Antibody Fv variants against a bacterial SCP2 domain-containing protein

The target was a bacterial SCP2 domain-containing protein: MDVKKIFEIMPSRYNGGAASKPTVYYFSVGDNKYTVKLGETCEVENGKTVDNANVILKTTDKIFLNMVLHGKLPGPIDIARGKIKTNDPGALQKLREWFDFSQ

The starting Fv, with each chain numbered sequentially, was: VH: QVQLVQSGAEVKKPGASVKVSCKAFGYTFDNYSIHWVRQAPGQGLEWVGWINGFSGRTKYAQKFQGRVTMTRDTSISTAYMELSRLRSDDTAVYYCARKKTARSTLILGVWGQGTMVTVSS VL: DIQMTQSPSSVSASVGDRVTIACRASQDISNKLNWYQQRPGKAPQLLIYAANNLLSGVPSRFSGSGSGTDFTLTINSLQPEDFATYYCQQYYSSPLTFGGGTKLEIK

All structures and binding outcomes described here were predicted by a model, and none was measured in an experiment.

The first mutant, H:N52H/H:T105W, was expected to be a weaker binder than the starting design, which served as the reference (H: and L: mark the Fv's heavy and light chains, and target residues have no prefix). H:N52 in CDR-H2 had hydrogen-bonded to the backbone of S12, while H:T105 in CDR-H3 had only grazed C42 and E43. The mutant could not be placed reliably on the target. The larger rings may have fitted poorly, but neither could be blamed alone.

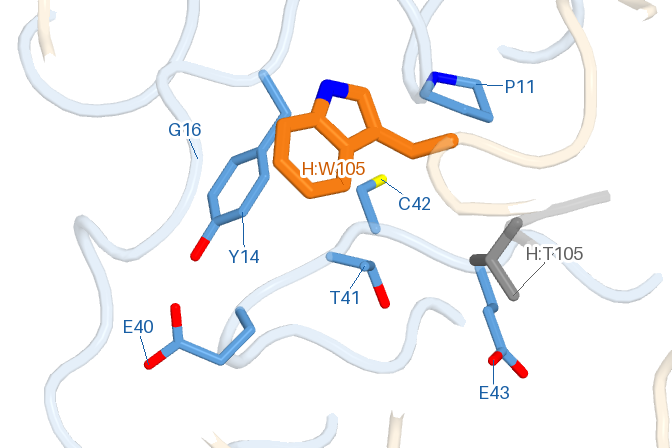
H:T105W near target T41, C42 and E43, with the old side chain in gray, the new one in orange and target residues in blue. Dashes in these pictures mark polar contacts in a single prediction; the discussion ignores those that don't recur across predictions.

H:N52Y/H:R57Q was predicted to impair binding. Both mutations fell in CDR-H2, where H:N52 had bonded to the S12 backbone and H:R57 had rested against G16 in a target loop. No dependable complex emerged. Tyrosine may have been too long to reproduce the asparagine's bond, and glutamine lacked the reach and charge of arginine.

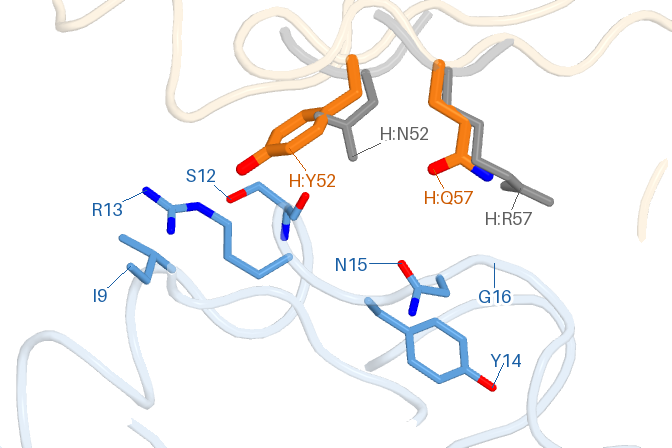
H:N52Y/H:R57Q overlaid on the reference pose, near target S12, R13, N15 and G16.

For H:S104L/L:S94R, predicted binding was weaker. H:S104 had made no lasting contact with the target, whereas L:S94 in CDR-L3 had hydrogen-bonded to E40. An arginine could in principle pair with that glutamate, but the mutant's placement was too uncertain to show such a pair or explain the decline.

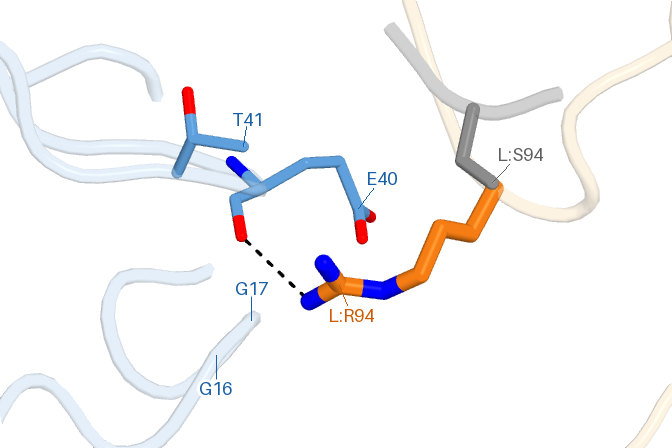
L:S94R with target G16, G17, E40 and T41.

The CDR-H3 pair H:S104M/H:T105Q was expected to hurt. Of the two original residues, only H:T105 had touched the target, lightly, at the strand carrying C42 and E43. The longer replacements left the binding mode unresolved, possibly because this part of the loop had little room to spare.

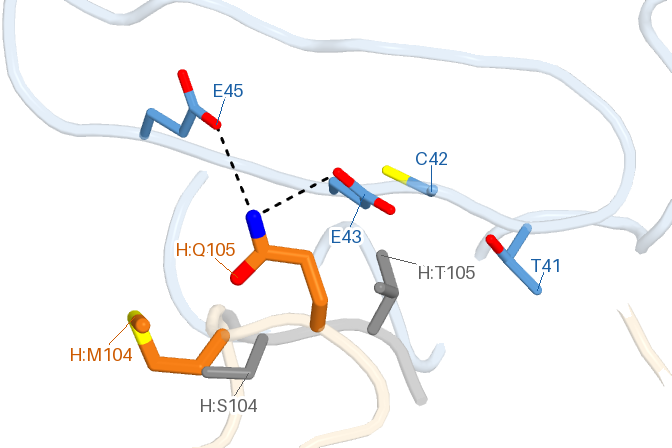
H:S104M/H:T105Q with target T41, C42, E43 and E45.

H:N31F/H:T105E gave weaker predicted binding, and the starting design remained the reference. H:N31 in CDR-H1 had lain against I9 on a target helix, and H:T105 had sat beside E43. The new contacts could not be established. A glutamate so near E43 might have been repelled, although its effect could not be separated from that of the phenylalanine.

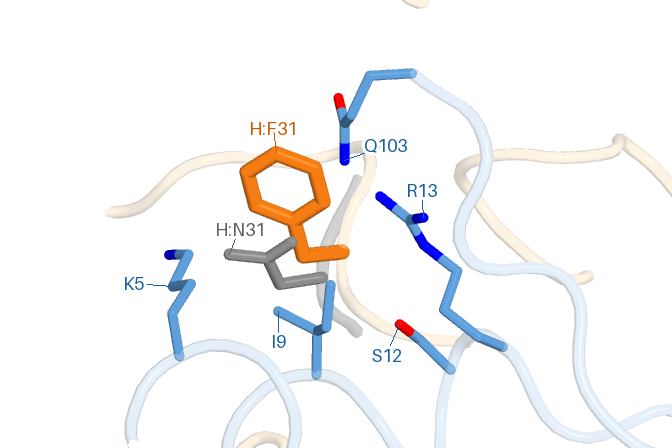
H:N31F overlaid on the reference pose, near target K5, I9, S12 and R13.

H:D30T/H:S55N was predicted to improve binding and became the reference. Where H:D30 had only brushed S12, H:T30 hydrogen-bonded to it through its own backbone. H:S55 had lacked a consistent partner, and H:N55 came into light contact with S12 and Y14. These small polar residues may have let CDR-H1 and CDR-H2 settle closer around S12, and both were carried forward.

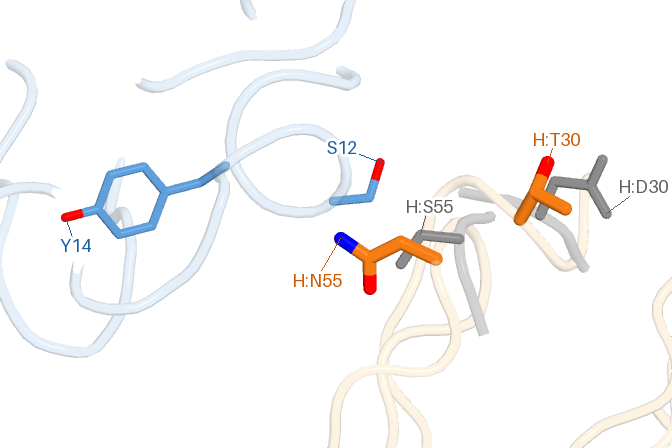
H:D30T/H:S55N with target S12 and Y14.

H:Y32M/H:R57S was expected to be a much weaker binder than this new reference. H:Y32 had made only glancing contact with S12, but H:R57 had lain along N15 and G16 and hydrogen-bonded to the G16 backbone. The model found no convincing arrangement for the mutant. Serine was probably too short to reach that loop, though loss of the aromatic ring could also have mattered.

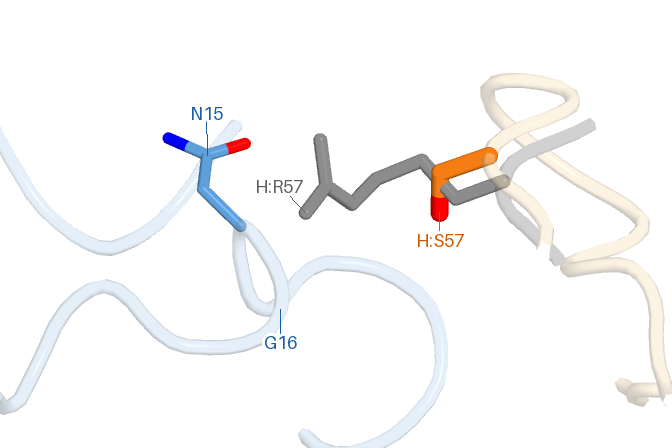
H:R57S with target N15 and G16.

With H:T30H/L:K32A, predicted binding was far weaker. H:T30 had supplied a backbone hydrogen bond to S12. L:K32 in CDR-L1 had sat near the like-charged K37 while also forming a salt bridge with E45. Alanine would remove the attraction along with the repulsion, which may have been a poor trade, and histidine may have disturbed the fit at S12. The mutant's position was too poorly defined to tell.

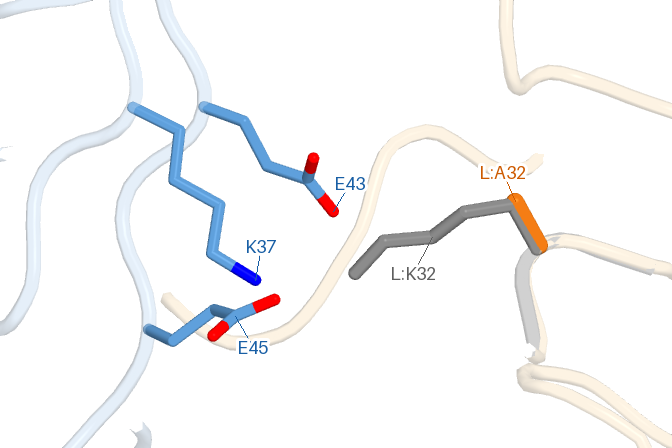
L:K32A overlaid on the reference pose, near target K37, E43 and E45.

H:S33L/L:L55E was expected to help, and both mutations entered the reference. H:S33 had made no regular contact, whereas H:L33 nestled against S12. Position L:55 in CDR-L2 had no steady partner before or after. Elsewhere, H:N31 gained a hydrogen bond to R13, H:Y32 came against E8 and H:K99 bonded to the E8 backbone, while H:R103 lost its packing with V44 and its bond to N46. The pattern suggested that leucine drew CDR-H1 toward the target helix, although an indirect light-chain effect remained possible.

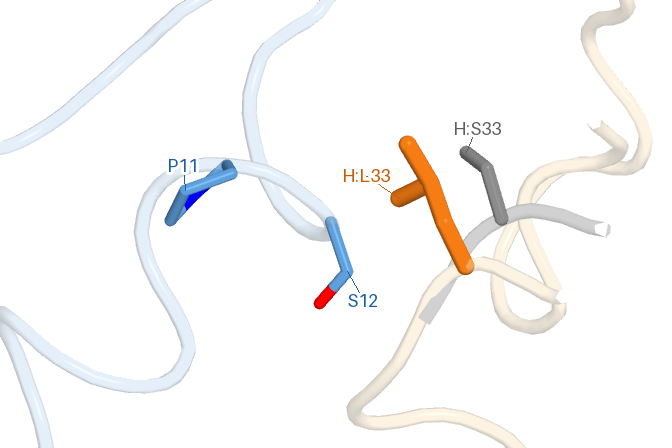
H:S33L with target P11 and S12.

H:N31F/H:Y32R was predicted to impair binding severely. H:N31 had touched I9 and hydrogen-bonded to S12 and R13, and H:Y32 had both leaned on E8 and bonded to it. The mutant had no trustworthy bound structure. Phenylalanine could not supply the side-chain bond to R13, and any attraction between arginine and E8 was apparently not enough to compensate for the changes.

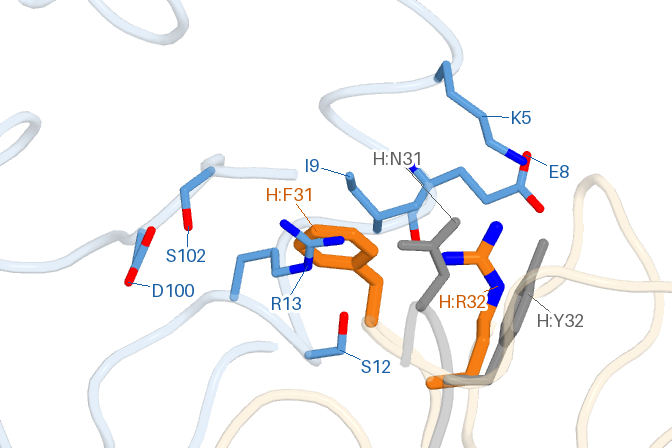
H:N31F/H:Y32R overlaid on the reference pose, near target E8, I9, S12 and R13.

H:S104N/H:T105R was expected to hurt greatly. In the reference, both positions now engaged E43: H:S104 hydrogen-bonded to it, and H:T105 bonded to it through backbone and side chain while fitting against it and P11. The mutant's orientation was uncertain, even though arginine complemented the charge of E43. Tryptophan, glutamine, glutamate and arginine at H:105 had all appeared in mutants with weaker predicted binding. This suggested that threonine's compact shape mattered more than charge, though each had come with another mutation.

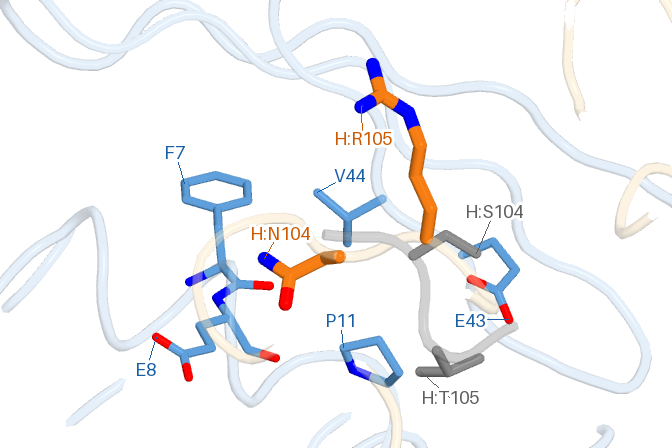
H:S104N/H:T105R overlaid on the reference pose, near target P11, E43 and V44.

For H:N52H/H:R57S, predicted binding was much weaker. H:N52 had sat against S12 and bonded to its backbone, while H:R57 had linked two target loops through a hydrogen bond to the G16 backbone and a salt bridge with E40. No new contacts could be assigned with confidence. The result agreed with the earlier mutants at these positions and suggested that one or both anchored CDR-H2.

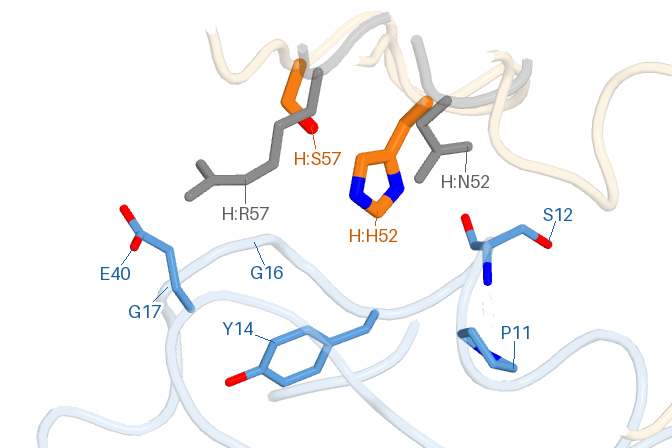
H:N52H/H:R57S with target S12, Y14, G16 and E40.

H:L33W/H:F54V was expected to be a far weaker binder. H:L33 had rested on S12, and the ring of H:F54 had covered R13 and D100. The model could not settle the mutant on the target. Tryptophan may have overfilled the space beside S12, and valine may have offered too little surface to replace the ring.

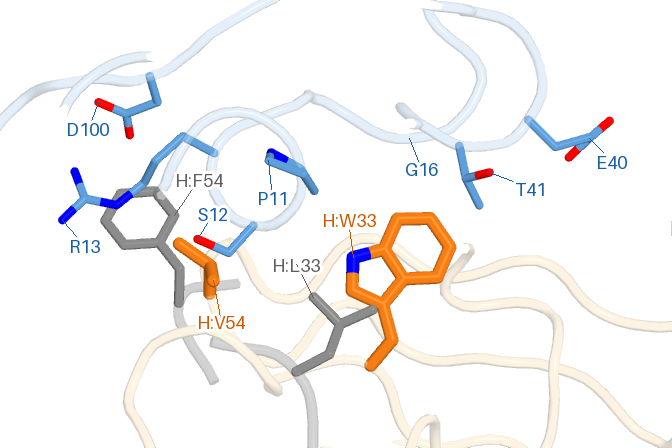
H:L33W/H:F54V with target P11, S12, R13 and D100.

H:N31D/H:K99G was predicted to improve binding greatly and became the reference. H:D31 stayed against I9 and exchanged the asparagine's hydrogen bonds to S12 and R13 for a salt bridge with K5. H:G99 in CDR-H3 gave up the lysine's bond to the E8 backbone. H:Y32 also lost its hold on E8, and H:L33 its packing with S12. In CDR-H2, however, H:N55 gained a bond to the Y14 backbone, and H:R57 gained contact with N15 and a bond to the E40 backbone. The new charge pair may have helped, or glycine may have allowed the loops to reseat, but neither mutation was examined alone.

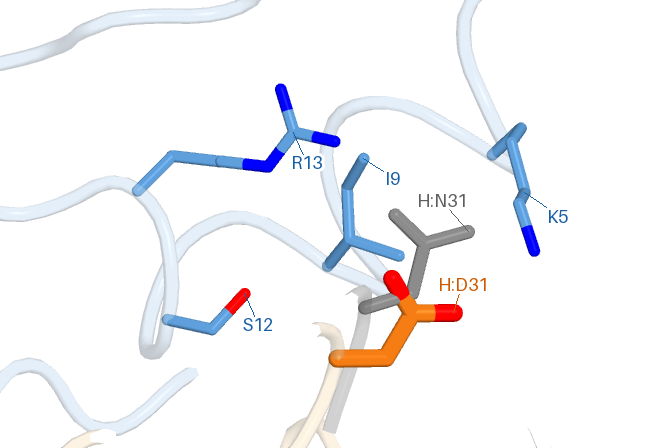
H:N31D with target K5, I9, S12 and R13.

H:D31N/H:F54Y left predicted binding essentially unchanged, so the reference was kept. Restoring asparagine traded the K5 salt bridge for a hydrogen bond to R13 and preserved the contact with I9. H:Y54 lay against S12, R13 and D100 as phenylalanine had, while also reaching Q103 and hydrogen-bonding to D100. H:T30 gained a backbone bond to R13, and H:R103 lost its salt bridge with E8. Either gains and losses cancelled, or the K5 salt bridge had contributed little to the preceding improvement.

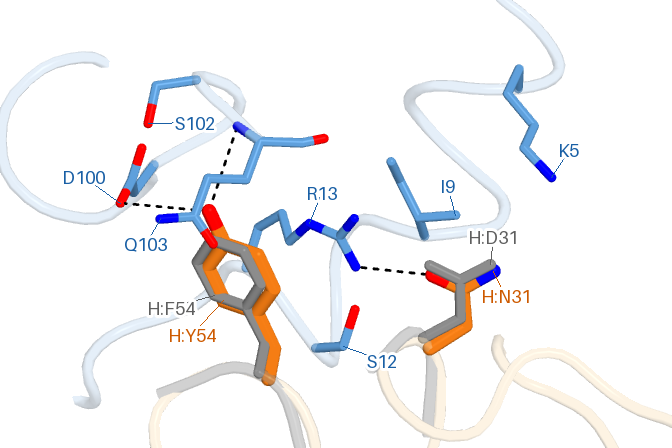
H:D31N/H:F54Y with target K5, I9, R13, D100 and Q103.

H:D31W/H:L106E was expected to hurt and was not carried forward. H:W31 lay across K5 and I9 and made a backbone hydrogen bond to S12, but the salt bridge was gone. H:L106 in CDR-H3 had pressed against E43, whereas H:E106 found no stable partner, perhaps because the two glutamates repelled each other. H:L33 regained S12, and H:T101 and H:A102 formed bonds to E8. CDR-H2 meanwhile lost the contact of H:F54 with S12 and the bonds from H:N55 and H:R57 to the Y14 and E40 backbones, which may have outweighed those gains.

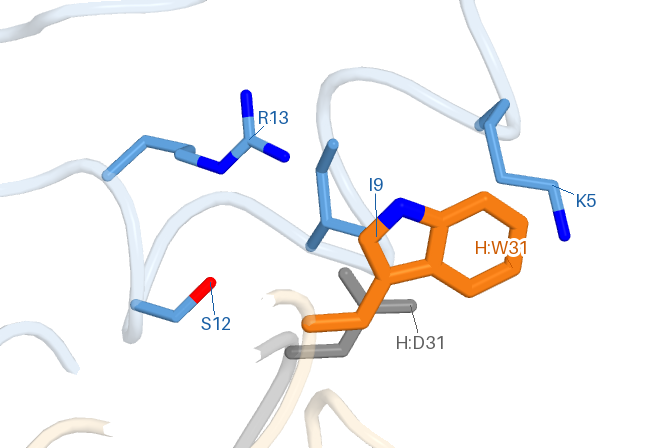
H:D31W with target K5, I9, S12 and R13.

The best design overall carried H:D30T/H:N31D/H:S33L/H:S55N/H:K99G/L:L55E. It was expected to be a far stronger binder than the starting Fv, and its interface was modelled with confidence.

Its sequence was: VH: QVQLVQSGAEVKKPGASVKVSCKAFGYTFTDYLIHWVRQAPGQGLEWVGWINGFNGRTKYAQKFQGRVTMTRDTSISTAYMELSRLRSDDTAVYYCARGKTARSTLILGVWGQGTMVTVSS VL: DIQMTQSPSSVSASVGDRVTIACRASQDISNKLNWYQQRPGKAPQLLIYAANNLESGVPSRFSGSGSGTDFTLTINSLQPEDFATYYCQQYYSSPLTFGGGTKLEIK

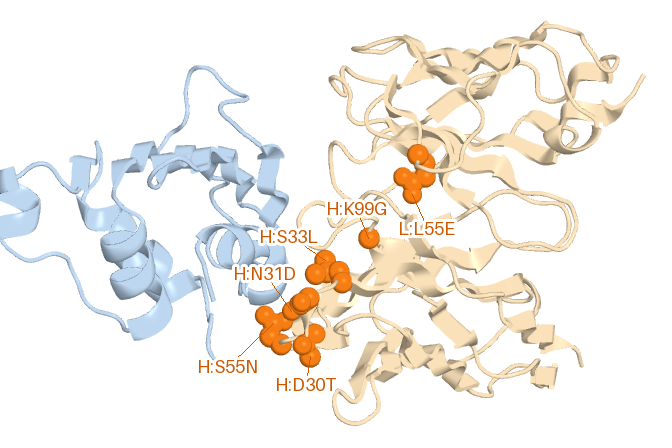
The whole final complex, with the target in pale blue, the Fv in pale orange and side chains that differ from the start as orange spheres.

The predictions favored a binder whose heavy chain held both the target's helical stretch from K5 to R13 and the loop and strand from E40 to N46. On the helical side, they favored compact polar residues: H:T30 and H:N52 bonding to S12, H:N55 bonding to the neighboring Y14 backbone, and H:D31 against I9 and paired with K5. An aromatic ring at H:54 covered R13 and D100, and tyrosine there together with asparagine at H:31 did about as well. H:L33, H:G99 and L:E55 arrived in favorable pairs but had no steady target contact in the final complex, so their individual value remained unknown.

The target's glutamates were met mostly by positive side chains, with H:R57 and H:K59 at E40, H:R103 at E8 and L:K32 at E45. E43 was instead held by the small hydroxyl-bearing H:T105 and the nonpolar H:L106. H:R103 also lay against F7 and bonded to V44 and N46, H:A102 touched E8, and H:W50 covered E40 and T41, although these positions and H:K59 were never varied. With the caution that every mutation came in a pair, the predictions disfavored rings at H:52, large aromatics at H:31 or H:33, shorter side chains at H:54, H:57 or L:32, larger ones at H:104 and H:105, and acidic residues facing E43.